# Side-chain replacements in an antibody Fv against an ArsR family regulator

The target is an ArsR family transcriptional regulator from Bacteroidota, or possibly one domain of it. The site is mostly helical, joining a helix near the N-terminus, another near the C-terminus, and a helix end that runs into a short strand.

Target sequence: MEDKQFYSPEEKQMARFAKALSHPVRIYICDLLSKQSCCYSGDLAEEVPIARSTLSQHLKELKNAGLIQGEIMPPKIKYCLNKENWALAKQLFKQLFK

Starting Fv: VH: EVQLVESGGGLVQPGGSLRLSCAASGFRSDYYSLHWVRQAPGKGLEWVGWIIIDSDAMDYADSVKGRFTISADTSKNTAYLQMNSLRAEDTAVYYCARKIIVIDYWGQGTLVTVSS VL: DIQMTQSPSSLSASVGDRVTITCRASQDIGEQLAWYQQKPGKAPKLLIYSADELYSGVPSRFSGSGSGTDFTLTISSLQPEDFATYYCQQYFSSPATFGQGTKVEIK

In silico complex, binder last:
């Protein structure tokens, strides 16, 4: 049911994605993951010059926006893009920028 | 009036094929993922797969990979579920559903019965 | 895959009762959890998304809470139209998985 909403689901989702991407570290992480055919097998902490606690905060921002997902392989977590949301983001922003 | 209308369900023998359709109307945009979700009689909901409308992006549940194919015809605002090599455990009501943030619109469902 | 476990599987309640249904994820899903209501012969309807956000048009007697792995749906004062089966769903990762359902029956 879609009555009483001023902003569309499209606008809300775009805003959530844009907020998540509003930091160079998070853009870098997404770009790195976009080049993988599967979840990233390496240690992301070795790919960025930041403390592990700061990296964890950035990963949480991306996860909360739905742009990345963790695949738990105990004791490790492997990260990859959320394929559905990444593809959706591409379509939504493409429409906005046209 | 936002509507999703499934069609094409019916009775089919094991090993057979069936194609379901999901016609969409009344949405403000074509930029969403369309999901197929099924429910066996008396059972819970099971996700089957999704496609991003106007895109080549899609994914499938392991239980149907290699047997089911999702496609879309944007000129008709219709998505399809091609089901091949059907098994008795594929018997279910099949729903199509729209997702942008979360699934928020469902069709009425169409019943597929796989029985010899 | 992320497994979603609902509790209880069924319950009997009277009109006016407070009803609580829980959903547990096998791993941290943040707040990316939805609740659906389904009546016999009908498609599910979205009640709550993002764990605690009430969908437009859903009565305020429904509320959601939780994050991480433990989530709750509450109906503050059960109404006759609330007898249904309720499902949680995580949409954090593929495959998006549903709980097995909780059937709420009239006592």

All structures and outcomes here come from computed models of the complex, not from measurements. Binder residues are marked HC (heavy chain) or LC (light chain), and numbering runs sequentially along each chain.

In the starting model, HC S33, H35, W50 and K99 surround target E84. HC I100 lies against target P9, E10 and Q13, while LC F92 rests on target K63 and Q69.

1. Does HC I53M favour or disfavour binding to the target? It is predicted to do neither. Neither isoleucine nor the more flexible methionine holds a contact from this CDR-H2 position. HC I101 picks up packing against target P9, to no evident benefit, and the starting design remains the running best.

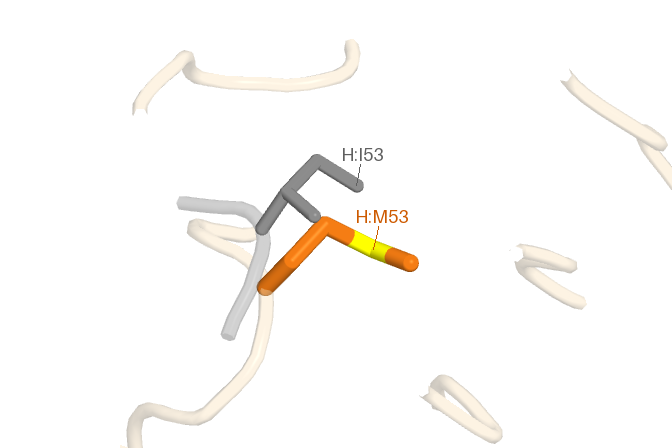
HC I53M, with the old side chain grey and the new one orange; target residues, blue in close-ups, are too distant to appear here. Throughout, dashed lines are the polar contacts of just the one model drawn; some don't hold up in repeat predictions, and the text doesn't count them.

2. Does HC D59Y sacrifice binding strength? Yes, predicted strength falls, and the replacement is dropped. It exchanges a small acidic side chain in CDR-H2 for a large aromatic one, but neither touches the target consistently, so the contacts do not explain the loss.

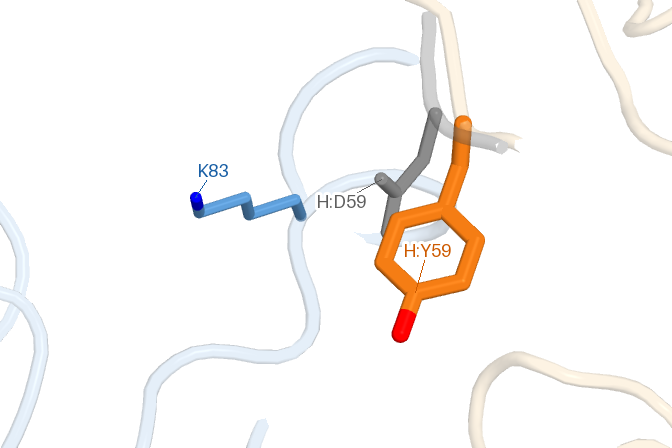
HC D59Y, shown with target K83.

3. Could LC S93L/S94N cost the binder some of its grip? No, the modelled grip stays about as before. In CDR-L3, LC L93 lies against target Q69 as the serine did, and LC N94 keeps a backbone hydrogen bond to the same residue. Such a bond need not depend on the side chain, which may explain the tolerance. LC F92 loses its backbone hydrogen bond to target N82, and the pair is not kept.

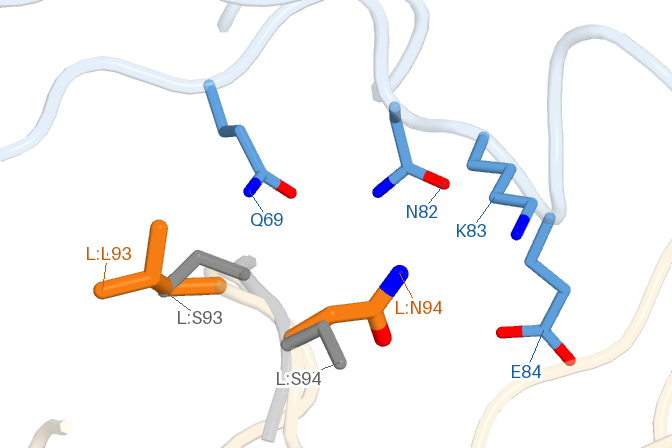
LC S93L/S94N, shown with target Q69, N82, K83 and E84.

4. Is LC Y55K likely to strengthen binding? No, it is predicted to be neutral. This CDR-L2 position has no lasting target contact as tyrosine or lysine. Elsewhere, LC Q32 trades its hydrogen bond to the backbone of target K63 for one to target R16, and LC F92 lets go of target Q69 and N82. The running best is unchanged.

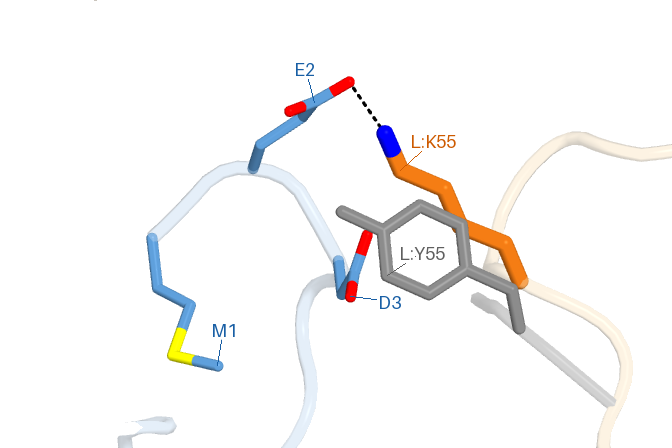
LC Y55K, shown with target M1, E2 and D3.

5. Does HC M58I hurt binding? No, computed binding is essentially unchanged. The CDR-H2 methionine only grazes target K83, whereas the isoleucine variant makes a backbone hydrogen bond to it. The added bond brings no clear advantage, so methionine stays.

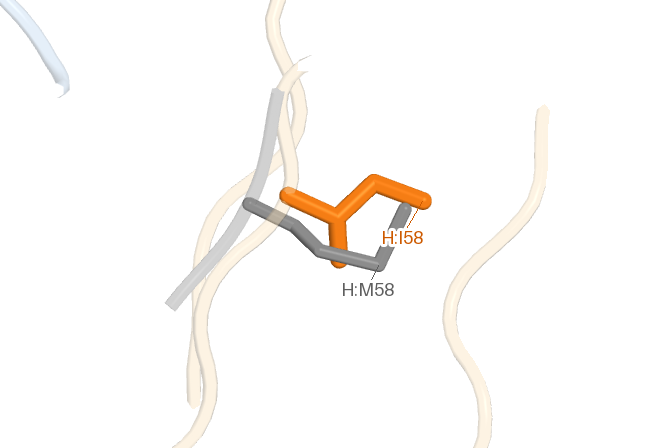
HC M58I, with no target residue near enough to be drawn.

6. Would one anticipate HC I52V to bind less well than the running best? No, the models anticipate better binding, and this candidate becomes the running best. Isoleucine at this CDR-H2 position rests on target L88. Valine, still branched and nonpolar but one carbon smaller, sits against target E84 and A87 instead. It may fit this face of the helix more comfortably, since the gain comes despite lost hydrogen bonds from HC S29 to target E10 and from HC Y31 to target Q95.

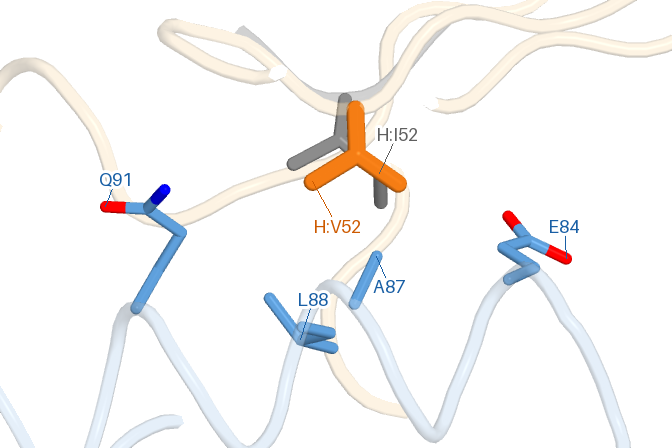
HC I52V, shown with target E84, A87, L88 and Q91.

7. Does HC S33N/R98G favour or disfavour binding? It disfavours binding in the prediction and is set aside. In CDR-H1, HC N33 keeps the serine's hydrogen bond and packing with target E84 and also reaches target L88. At the base of CDR-H3, glycine gives up the arginine's light touch on target P9 and E10. The binder shifts: HC K99 gains a hydrogen bond to target N85, LC D28 a salt bridge to target K63, and LC E31 a backbone hydrogen bond to target N64. Meanwhile, HC D54 and M58 lose backbone hydrogen bonds to target Q91 and K83, respectively, and HC I101 leaves target Q13. Glycine may loosen the loop, or asparagine may crowd its neighbours, but the effects cannot be separated.

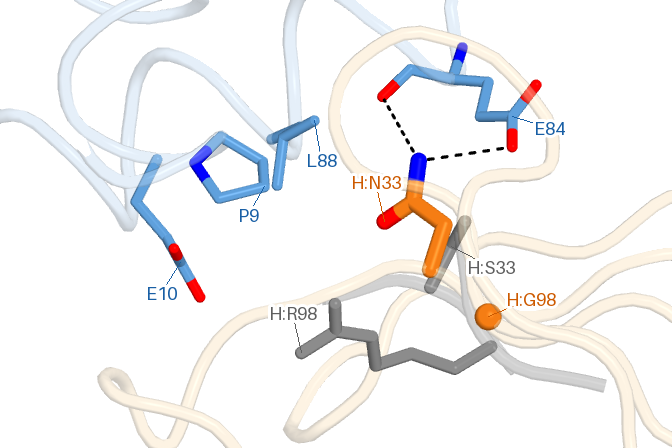
HC S33N/R98G, shown with target P9, E10, E84 and L88.

8. Does LC Q32F/F92Y sacrifice binding strength? No, predicted strength improves, and both replacements join HC I52V in the running best. In CDR-L1, the glutamine's hydrogen bond to the backbone of target K63 gives way to a phenyl ring lying on target N64 and G66. Glycine leaves its backbone exposed, which plausibly suits a flat ring. In CDR-L3, tyrosine preserves the packing on target K63 and Q69 and the backbone hydrogen bond to target N82. It also adds a hydrogen bond to the backbone of target G70, presumably through its hydroxyl. Either replacement, or both, could account for the gain.

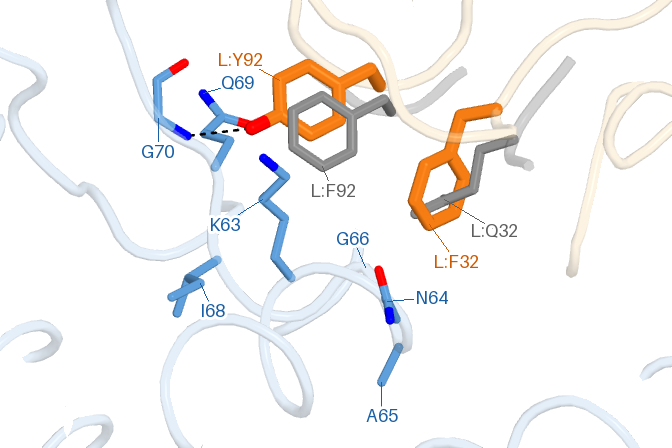
LC Q32F/F92Y, shown with target K63, N64, G66, Q69, G70 and their neighbours.

9. Could HC I53M/I100V loosen the binder's grip? No, the computed grip is much the same. HC position 53 only brushes target Q91 with either side chain. In CDR-H3, HC V100 keeps the packing on target P9 and E10 and the backbone hydrogen bond to target Q13, though it no longer packs against that glutamine. LC S93 also loses its packing on target Q69. Neither replacement is carried forward.

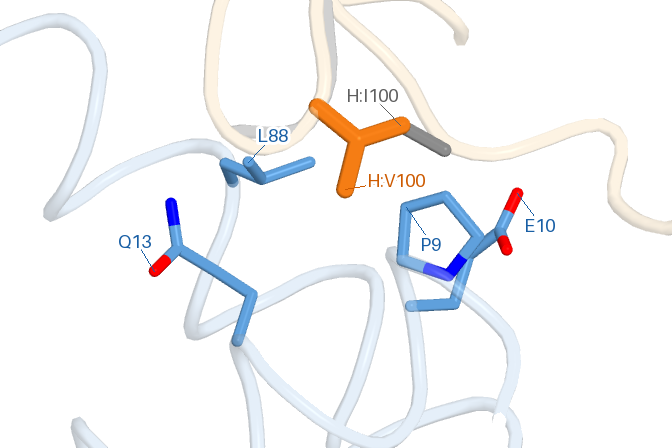
HC I100V from this pair, shown with target P9, E10, Q13 and L88.

10. Is HC I100V alone likely to strengthen binding? No, the prediction is neutral. Valine again gives up packing on target Q13 while holding the other contacts, and HC Y31 regains its hydrogen bond to target Q95. Isoleucine's extra carbon seems dispensable, but removing it offers no advantage, so the running best stands.

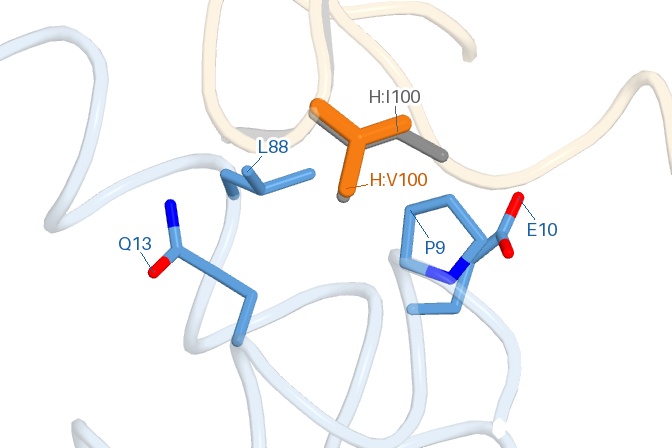
HC I100V, shown with target P9, E10, Q13 and L88.

11. Does LC E31H hurt binding? No, modelled binding hardly changes. Neither glutamate nor histidine engages the target steadily from this CDR-L1 position, which may be why the negative charge matters little. LC S93 slips off target Q69, and the candidate is not adopted.

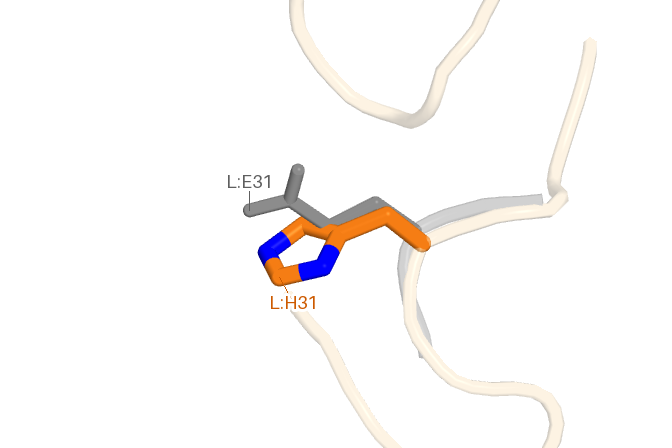
LC E31H, with no target residue close enough to appear.

12. Would one expect HC I100N/D104E to bind less well than the running best? Yes, weaker binding is expected, and this CDR-H3 pair is dropped. HC N100 retains packing on target E10 and the backbone hydrogen bond to target Q13, but loses packing on target P9 and Q13. HC E104 lacks the aspartate's faint contact with target P9, and HC I101 comes away from target K12. Since valine at HC position 100 holds on to the proline and is tolerated, a polar amide may be a poor partner for that nonpolar ring. HC D104E could also contribute.

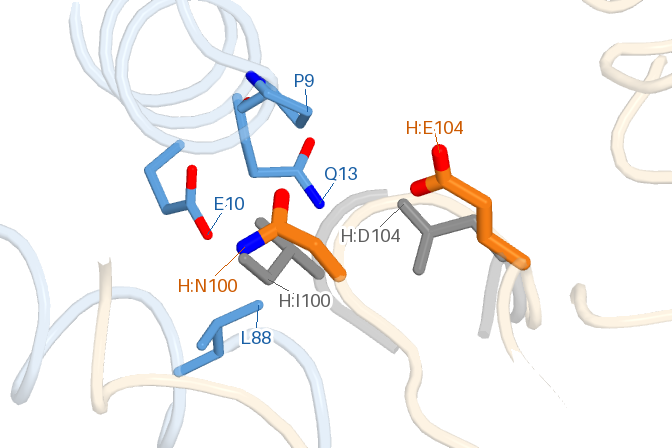
HC I100N/D104E, shown with target P9, E10, Q13 and L88.

13. Does LC G30T favour or disfavour binding? It does neither in the models. Glycine at this CDR-L1 position has no stable contact, while threonine leans on target K63. Touching a flexible lysine may be worth little, and glycine is retained.

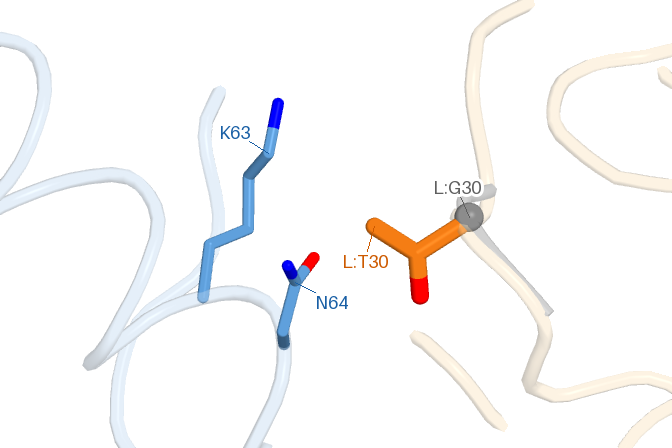
LC G30T, shown with target K63 and N64.

14. Does HC S55T sacrifice binding strength? No, predicted strength is preserved. The CDR-H2 serine skims target A87 and Q91, while threonine, with its added methyl group, settles against the glutamine. HC A57 gains packing on target K83, but HC D54 loses its backbone hydrogen bond to target Q91. These changes may cancel, and the replacement is not kept.

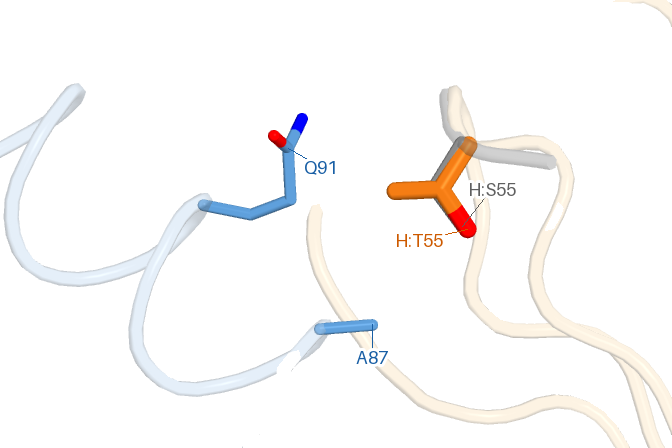
HC S55T, shown with target A87 and Q91.

15. Could HC S33A cost the binder some of its grip? No, the predicted grip holds. Alanine in CDR-H1 still packs against target E84 but cannot make the serine's hydrogen bond, and LC S93 loses its packing on target Q69. The glutamate's other partners, HC H35 and K99, probably make the hydroxyl expendable. The running best stays as it is.

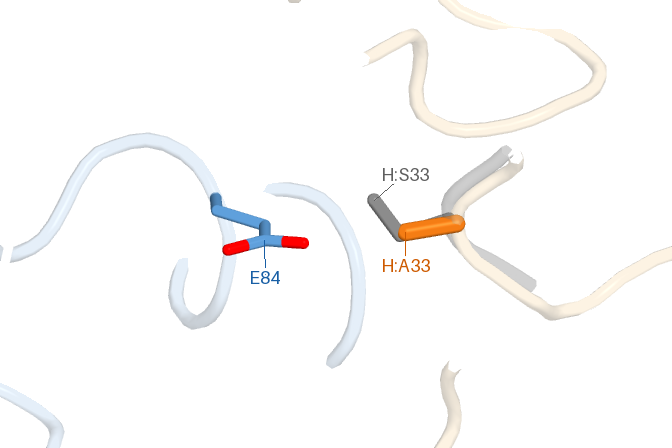
HC S33A, shown with target E84.

The best design overall is candidate 8, which carries HC I52V and LC Q32F/F92Y. It is predicted to bind far better than the starting Fv, and its interface is modelled with confidence.

Final Fv: VH: EVQLVESGGGLVQPGGSLRLSCAASGFRSDYYSLHWVRQAPGKGLEWVGWIVIDSDAMDYADSVKGRFTISADTSKNTAYLQMNSLRAEDTAVYYCARKIIVIDYWGQGTLVTVSS VL: DIQMTQSPSSLSASVGDRVTITCRASQDIGEFLAWYQQKPGKAPKLLIYSADELYSGVPSRFSGSGSGTDFTLTISSLQPEDFATYYCQQYYSSPATFGQGTKVEIK

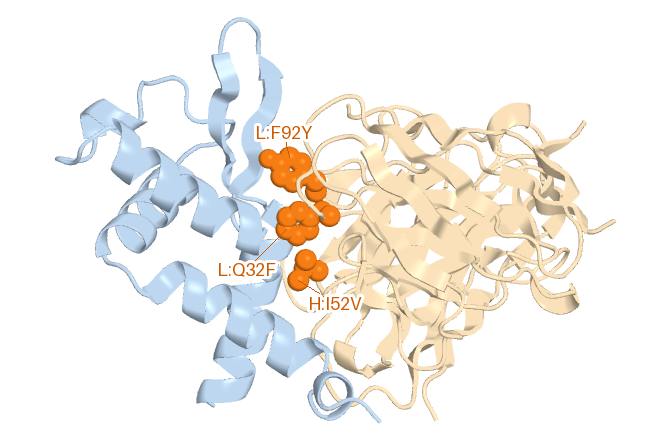
The whole final complex, with the target pale blue, the binder pale orange, and the side chains from HC I52V and LC Q32F/F92Y as orange spheres.

What does this target want from a binder? Along its C-terminal helix, the predictions favour a compact nonpolar side chain at HC position 52, with valine preferred to isoleucine against target E84 and A87. Target E84 is also held by a salt bridge from HC K99, a hydrogen bond from HC H35 and the ring of HC W50, none of them varied here. Either serine or alanine serves beside it at HC position 33. Further along, HC Y31 covers target Q91 and Q95, and HC D54 pairs with target K94.

On the N-terminal helix, the models favour nonpolar CDR-H3 residues: isoleucine or valine at HC position 100 against target P9 and E10, with HC I101 alongside. HC R98 forms a salt bridge with target E10 in the final model. From target K63 to G70, the favoured combination is aromatic, with LC F32 over the helix end and LC Y92 bonding to the strand's backbone.

The predictions argue against HC D59Y and the pairs HC S33N/R98G and HC I100N/D104E. They also give little reason to pursue an extra contact at LC position 30 or HC positions 55 and 58, where gaining one leaves computed binding about the same.